Scientist: How does a small protein grip a site that mixes a polar strand backbone, greasy side chains and charged groups? The target is Mediator of RNA polymerase II transcription subunit 20 from Pneumocystis, and the binder is a 76-residue minibinder.

Target sequence: MPISGVFLCQDDTGMMLIESIQQRLQLFLAQVIGRWSMTYKLYTRYSKHLHMVSMSYYPGILFCKVNKTSIEVNGDFEQMIIKAKLWNMRQTIHLDGDMYEINDFIVRIASTNKGVIINIEYMSCDTIARGYITIQSFLIECLIPTFKNACIRSSYNEVALGDEKSNLTSGFQFIDVLK

Starting binder: MRARLLIFPNEKDAEEMKEKLEERLEELKEARGGSFEAKVEIKDGNVIVTVSTSDEEIMEEIFDVILDVIEEFDER

Co-folded model of the target and the binder:
Amino acid sequence: MPISGVFLCQDDTGMMLIESIQQRLQLFLAQVIGRWSMTYKLYTRYSKHLHMVSMSYYPGILFCKVNKTSIEVNGDFEQMIIKAKLWNMRQTIHLDGDMYEINDFIVRIASTNKGVIINIEYMSCDTIARGYITIQSFLIECLIPTFKNACIRSSYNEVALGDEKSNLTSGFQFIDVLK
Amino acid sequence: MRARLLIFPNEKDAEEMKEKLEERLEELKEARGGSFEAKVEIKDGNVIVTVSTSDEEIMEEIFDVILDVIEEFDER
Repeated sequence: MPISGVFLCQDDTGMMLIESIQQRLQLFLAQVIGRWSMTYKLYTRYSKHLHMVSMSYYPGILFCKVNKTSIEVNGDFEQMIIKAKLWNMRQTIHLDGDMYEINDFIVRIASTNKGVIINIEYMSCDTIARGYITIQSFLIECLIPTFKNACIRSSYNEVALGDEKSNLTSGFQFIDVLK
Repeated sequence: MRARLLIFPNEKDAEEMKEKLEERLEELKEARGGSFEAKVEIKDGNVIVTVSTSDEEIMEEIFDVILDVIEEFDER
């Protein structure tokens, strides 16, 4: 069962941190397995806030959050929002970067105007709690050992429910750290 | 035009949300002369809404109904 975490590092210049992470991944003999991208959008209508995320590695799926409720949408939802002109787009964040594989981890990194985004997937764990501990240890001890923990916003495991948990958790986790 | 929404409610709310969605979507269907299809299911404690119509305005109304119901349960 894959477990996912998303972390936003807000203290340093993004390029220095990304270069440091890349150097450490090279030291650990990680393999670049492709590119990834993600688009976050915030729409408002009256008092409603609609957060949306799409990721290149899950085309056709839109991860949405209304207040505290998570929704996975397949189909024409965003196109309808745009055509209706009833919802006002207030923010868009687009990011792209390299995707790495090392042992049982997949690591995605990219720079944004809010900081450096790191997504870590761990492919095999016995429990969600153990997976979370493993992801946090890998991040803190291996990828960013000198970064201040207090400057990290994180989201993990709170959306690791349902039949397709690994795919769903990263989408909602991006919303949690970027909103 | 079609869409499938997988909604993750609070664990205890799924059956009540399904009933409310069915009620509100049936009311909309009656008001619009049966111009769309909608199905609401429960799977593993989550709510699945499948909708289809050829009318963009009706699809927007369907989404408004769905989001309004979701908000009602979030405010509880």

Colleague: The binder lays its first strand along a target strand and its second helix against the neighbouring surface. All structures and binding effects here are computed, not measured. Each mutant is compared with the reference, the best design so far.

Scientist: True or false: with aspartate 74 to leucine, in the second helix, the binder no longer binds as well as the reference.

Colleague: True, it is predicted to bind less well. Leucine rests against target Asn67, Lys68 and Thr69, but cannot make aspartate's hydrogen bond to Thr69. A backbone bond from binder Arg2 to target Asp76 also goes.

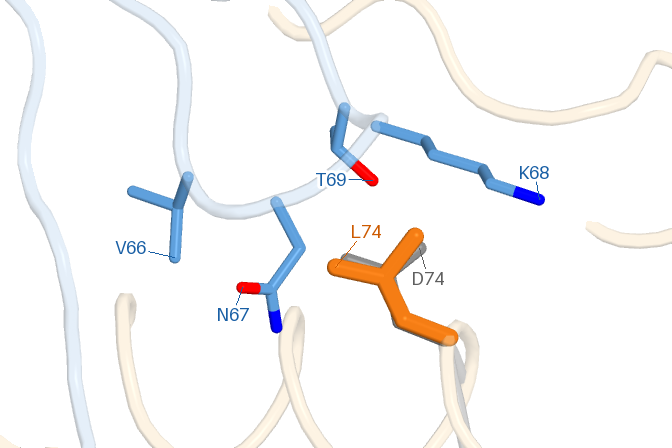
Aspartate 74 to leucine near target Asn67, Lys68 and Thr69, with the old side chain gray, the new one orange and target residues blue. Here and below, any dashes link polar atoms that lie close in one sampled model; only those that persist from model to model count as bonds in the text.

Scientist: Does leucine 5 to asparagine, in the first strand, leave binding unchanged?

Colleague: No, predicted binding drops sharply, and the model finds no reliable pose. Leucine lies against target Ile71 and Val73, a greasy surface that probably offers an amide no partners.

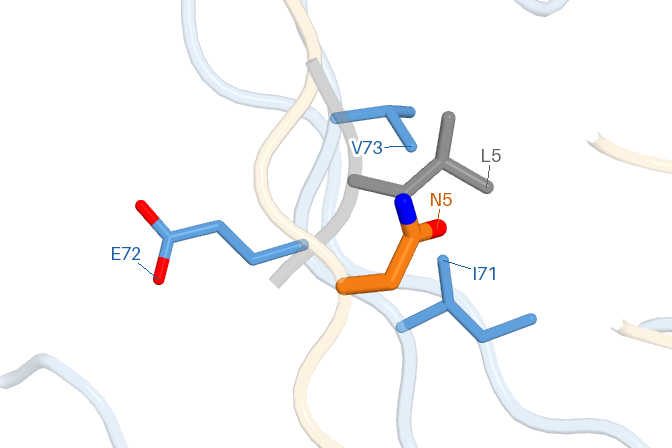
Leucine 5 to asparagine, with target Ile71, Glu72 and Val73.

Scientist: True or false: methionine 59 to glutamine, in the second helix, changes binding very little.

Colleague: True, as modelled. Both side chains lean on target Met80, so glutamine's similar length may suffice. The reference stays.

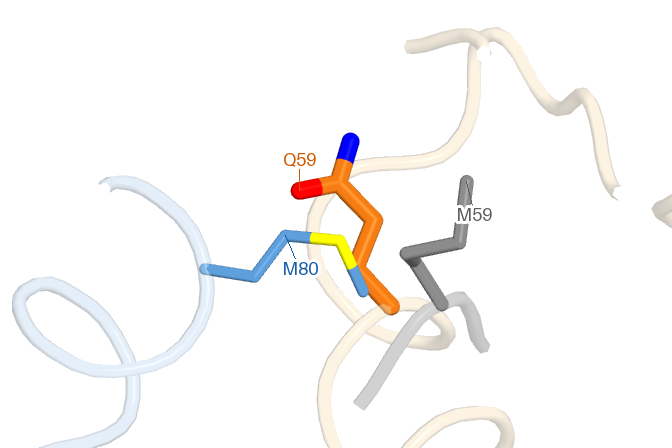
Methionine 59 to glutamine beside target Met80.

Scientist: Does isoleucine 7 to serine, in the first strand, sacrifice binding strength?

Colleague: Yes, predicted strength falls. Serine trades packing against target Ile71 for a hydrogen bond to the target's Lys68 backbone. The binder shifts, losing three backbone bonds along the strand, which its new contacts apparently cannot repay.

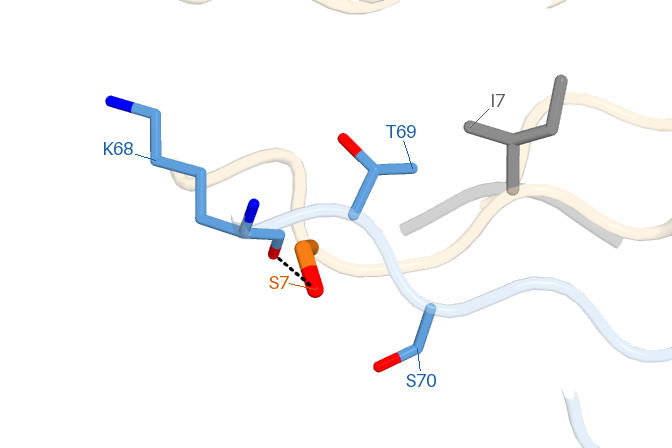
Isoleucine 7 to serine near target Lys68, Thr69 and Ser70, with the old binder laid onto the new pose.

Scientist: Does isoleucine 7 to valine impair binding?

Colleague: Yes, severely, in the prediction. One carbon shorter, valine only grazes target Ile71, and backbone bonds to target Asn74 and Asp76 disappear. Reach seems to matter, though the contacts don't explain why valine fares worse than serine.

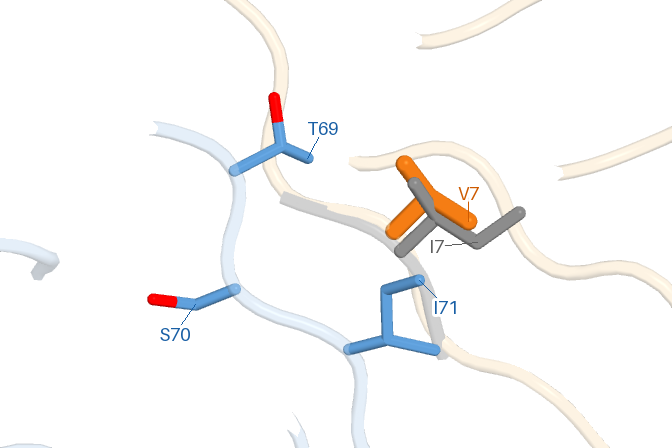
Isoleucine 7 to valine, with target Thr69, Ser70 and Ile71.

Scientist: True or false: with alanine 3 to glutamine and phenylalanine 8 to valine, both in the first strand, the binder no longer matches the reference.

Colleague: True, predicted binding is far weaker, with no trustworthy pose. Alanine hardly meets the target, whereas phenylalanine packs against target Ser70 and Phe172. Losing the ring is a plausible cause, but neither substitution is tested alone.

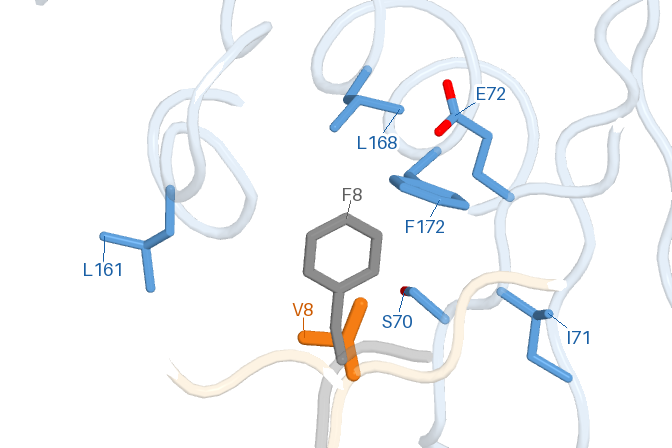
Phenylalanine 8 to valine near target Ser70, Glu72 and Phe172, with the mutant laid onto the earlier pose.

Scientist: Does isoleucine 7 to tryptophan leave binding unchanged?

Colleague: No, computed binding goes far down. The ring leaves target Ile71 and just brushes Lys68, while the binder shifts and loses much of its original strand pairing. More bulk apparently cannot replace isoleucine's fit.

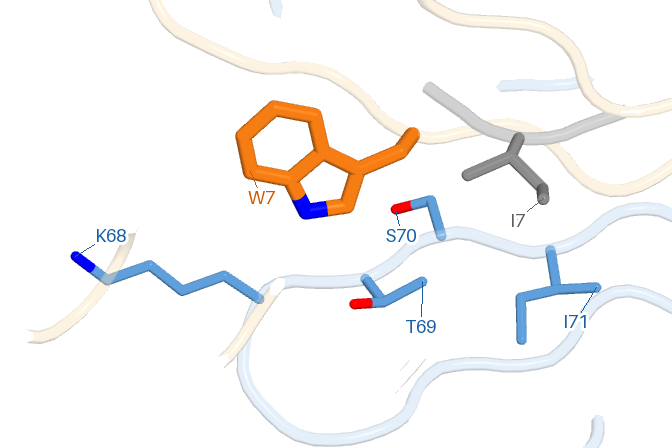
Isoleucine 7 to tryptophan, with target Lys68, Thr69 and Ile71.

Scientist: True or false: aspartate 74 to phenylalanine changes binding very little.

Colleague: False; predicted binding deteriorates greatly. The ring touches target Thr69 but gives up the hydrogen bond and the contact with Asn67. Together with the leucine mutant, this suggests that the spot needs a polar partner.

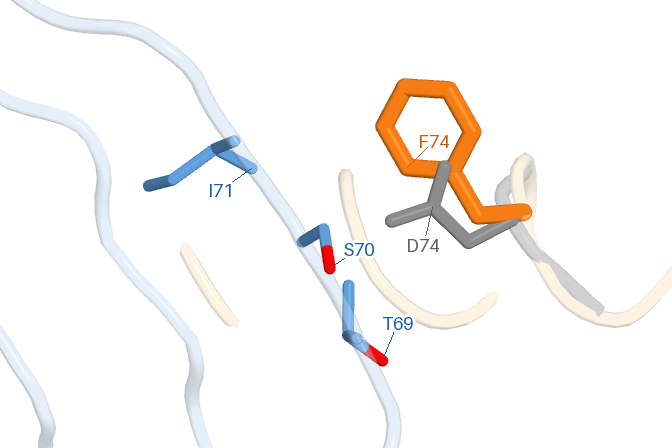
Aspartate 74 to phenylalanine near target Thr69, Ser70 and Ile71, with the old binder laid onto the new pose.

Scientist: Does pairing leucine 6 to glutamine, in the first strand, with leucine 67 to phenylalanine, in the second helix, sacrifice strength?

Colleague: No, predicted strength improves, and this mutant becomes the reference. Gln6 keeps the backbone bond to target Glu72 but no longer packs against it. Where Leu67 reaches only target Trp87, Phe67 also meets Lys48, Val66 and Phe77. Filling that largely hydrophobic space may explain the gain, though the two substitutions aren't separated.

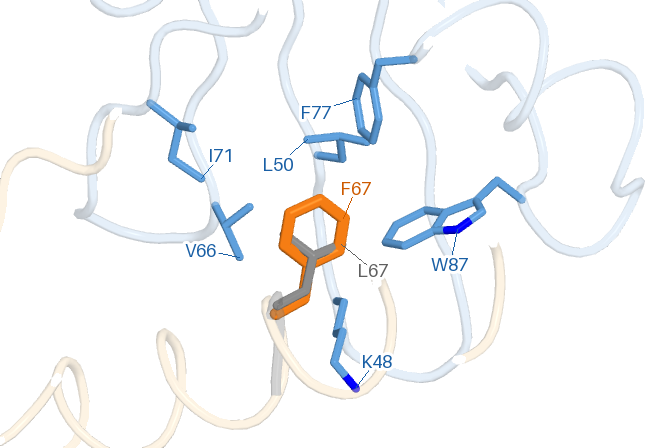
Leucine 67 to phenylalanine among target Lys48, Val66, Phe77 and Trp87.

Scientist: Does glutamine 6 to isoleucine impair binding?

Colleague: No, predicted binding is left intact. Isoleucine keeps the backbone bond and restores packing against target Glu72, without evident benefit. Gln6 stays.

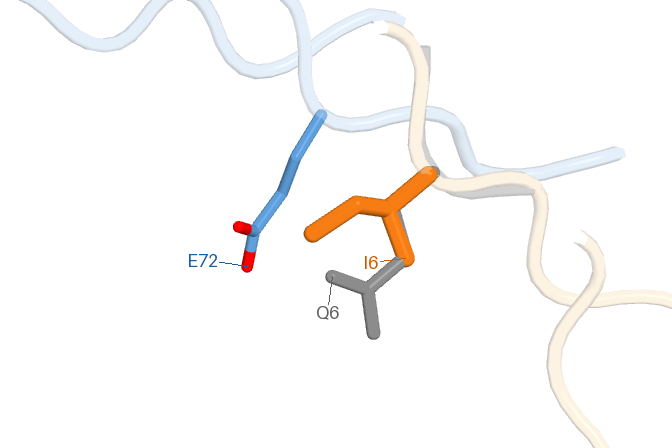
Glutamine 6 to isoleucine beside target Glu72.

Scientist: True or false: with aspartate 64 to asparagine, in the second helix, the binder falls behind the reference.

Colleague: False; it is expected to bind about as well. The neutral amide loses the salt bridge to target Arg45, but binder Asp68 picks one up, perhaps compensating. Asp64 is retained.

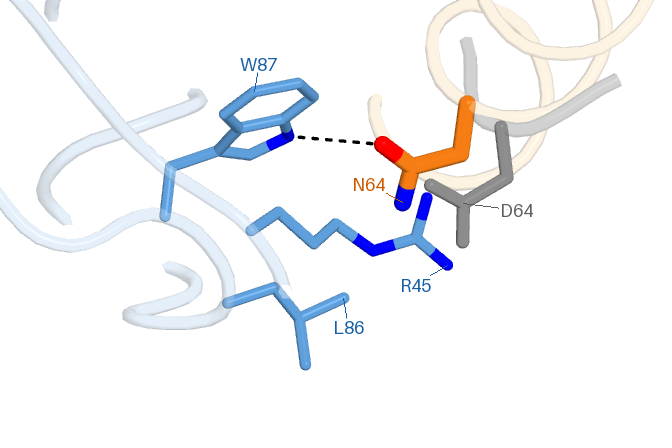
Aspartate 64 to asparagine, with target Arg45, Leu86 and Trp87.

Scientist: Do isoleucine 7 to leucine and glycine 45 to phenylalanine, the latter in a loop, leave binding unchanged?

Colleague: No, modelled binding plunges. Leu7 still packs against target Ile71. Gly45 grazes target Lys165, Phe45 finds no lasting partner, and binder Asp44 loses its backbone hydrogen bond to that lysine. The loop may need glycine's flexibility, but either substitution could be responsible.

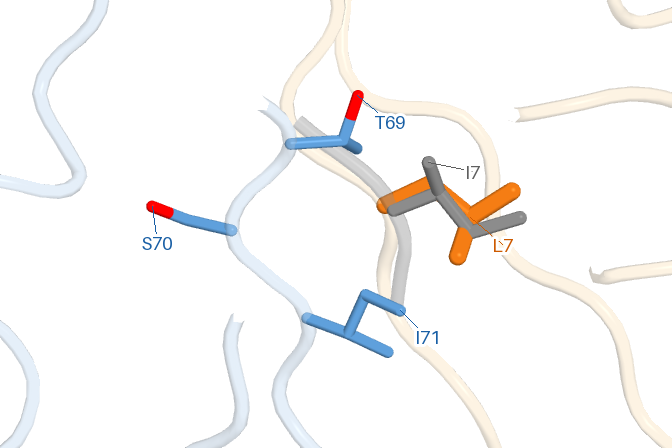
Isoleucine 7 to leucine, with target Thr69, Ser70 and Ile71.

Scientist: True or false: glutamate 71 to glutamine, in the second helix, changes binding very little.

Colleague: True, by prediction. Glutamate rests against target Lys48, while glutamine only skims it, so that contact seems dispensable. The reference stands.

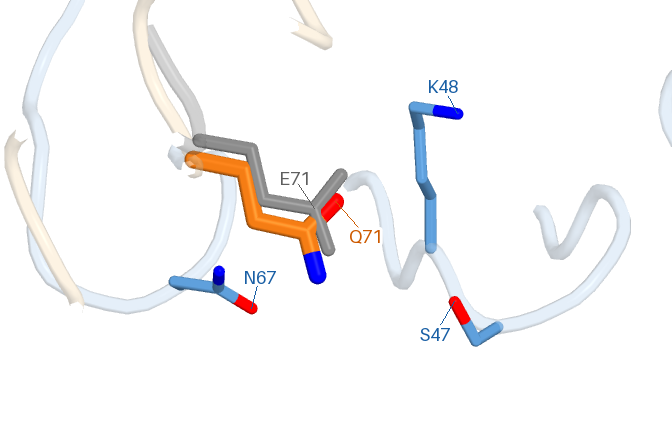
Glutamate 71 to glutamine near target Ser47, Lys48 and Asn67.

Scientist: Does phenylalanine 8 to tyrosine sacrifice strength?

Colleague: No, computed strength improves, and Tyr8 joins the reference. It keeps the backbone bond to target Ser70 and the packing against Ser70, Glu72, Lys165 and Phe172. It also reaches target Ser166 and hydrogen-bonds to Glu72, whose carboxylate is a natural partner for the added hydroxyl.

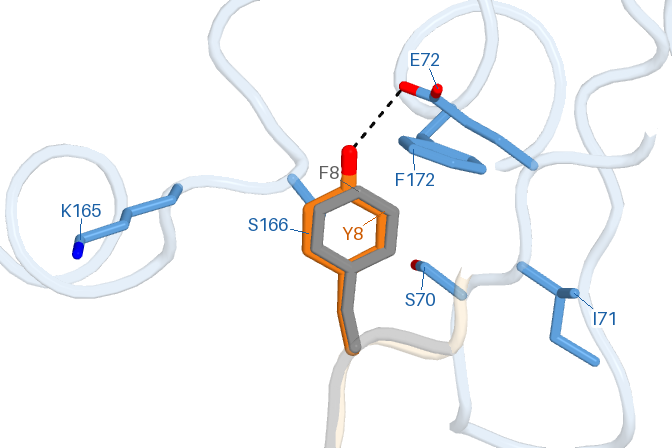
Phenylalanine 8 to tyrosine among target Ser70, Glu72, Lys165, Ser166 and Phe172.

Scientist: Does tyrosine 8 to tryptophan impair binding?

Colleague: Yes, predicted binding is impaired. Tryptophan keeps most of the packing and adds target Ile71, but loses the Ser166 contact and the hydrogen bond to Glu72. A well-placed hydroxyl seems worth more than a larger ring.

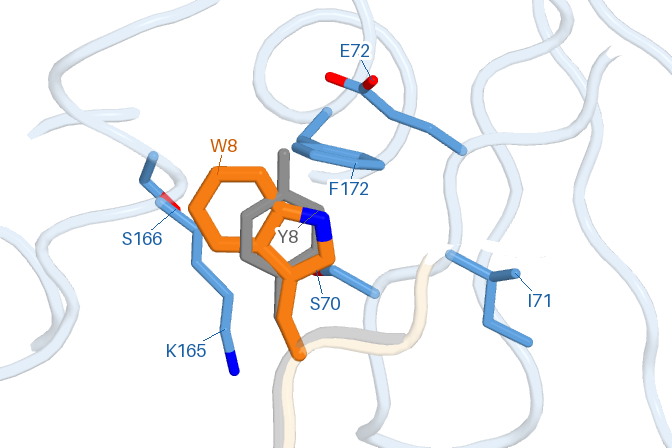
Tyrosine 8 to tryptophan, with target Ile71, Glu72, Ser166 and Phe172.

Scientist: True or false: with glutamate 60 to glutamine, in the second helix, the binder no longer binds as well as the reference.

Colleague: False; it is predicted to bind better and becomes the reference. In the outgoing design, glutamate forms a salt bridge with target Arg45 and touches Leu86. Glutamine gives up the bridge, packs against target Ala84 and Leu86, and hydrogen-bonds to the backbone of Met80. An amide can donate to a backbone carbonyl, as a carboxylate cannot. Binder Phe63 and Phe67 also gain contacts with target Ile81 and Ile71, respectively, suggesting a snugger helix.

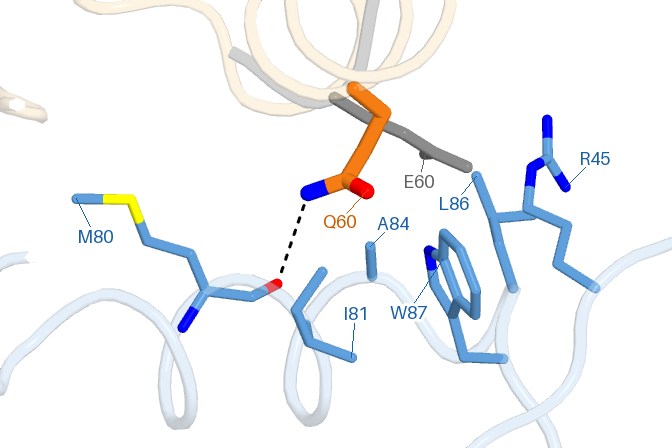
Glutamate 60 to glutamine near target Arg45, Met80, Ala84 and Leu86.

Scientist: Does glutamine 6 to methionine leave binding unchanged?

Colleague: Yes, essentially unchanged in the model. Like isoleucine, methionine adds packing against target Glu72 and keeps the backbone bond, which probably matters more than the side chain. Gln6 remains.

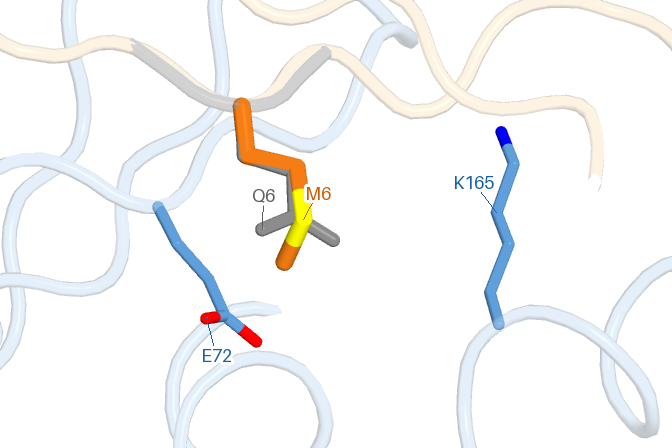
Glutamine 6 to methionine, with target Glu72 and Lys165.

Scientist: True or false: arginine 4 to glutamate with leucine 5 to glutamate, both in the first strand, changes binding very little.

Colleague: False; predicted binding deteriorates badly, leaving no dependable pose. Arg4 makes only glancing contact near target Glu72, which might repel a glutamate. A charge replacing Leu5 against target Ile71 and Val73 is also suspect, given the asparagine result, but the two effects can't be separated.

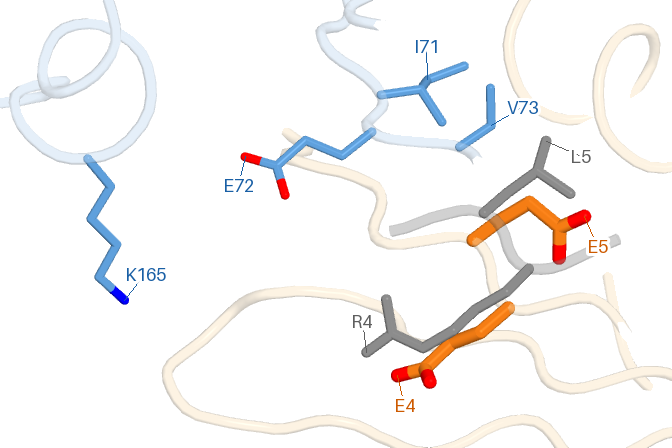
Arginine 4 and leucine 5 to glutamate, with target Ile71, Glu72 and Val73.

Scientist: Which design comes out best?

Colleague: The one carrying leucine 6 to glutamine, phenylalanine 8 to tyrosine, glutamate 60 to glutamine and leucine 67 to phenylalanine. It is predicted to bind far better than the start, with a confidently modelled interface.

Final binder: MRARLQIYPNEKDAEEMKEKLEERLEELKEARGGSFEAKVEIKDGNVIVTVSTSDEEIMQEIFDVIFDVIEEFDER

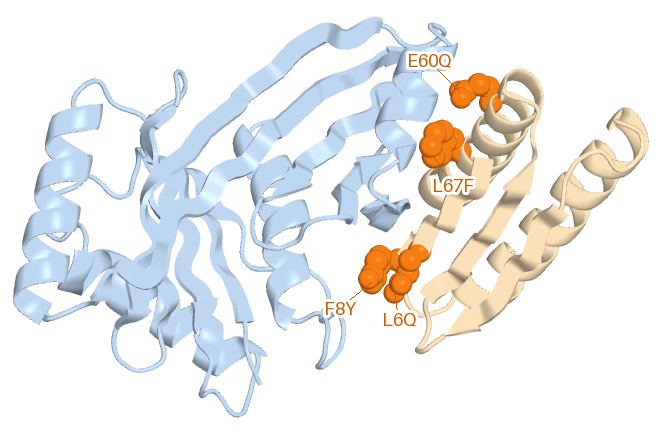
The final complex, with the target pale blue, the binder pale orange and side chains that differ from the start as orange spheres.

Scientist: What does this target want from a binder?

Colleague: The predictions favor a strand paired with the backbone of target Ser70 and Glu72. Binder Leu5 and Ile7 cover target Ile71, while Tyr8 offers a ring to target Phe172 and a hydroxyl to Glu72. On the helix, they favor binder Phe63 and Phe67 against the hydrophobic surface around target Phe77, a neutral Gln60 bonding to the target's Met80 backbone, and a polar Asp74 beside target Thr69. Binder positions 6, 59, 64 and 71 tolerate the substitutions tried. The predictions argue against polar residues at binder position 5, smaller or much bulkier ones at 7, tryptophan at 8 and greasy ones at 74.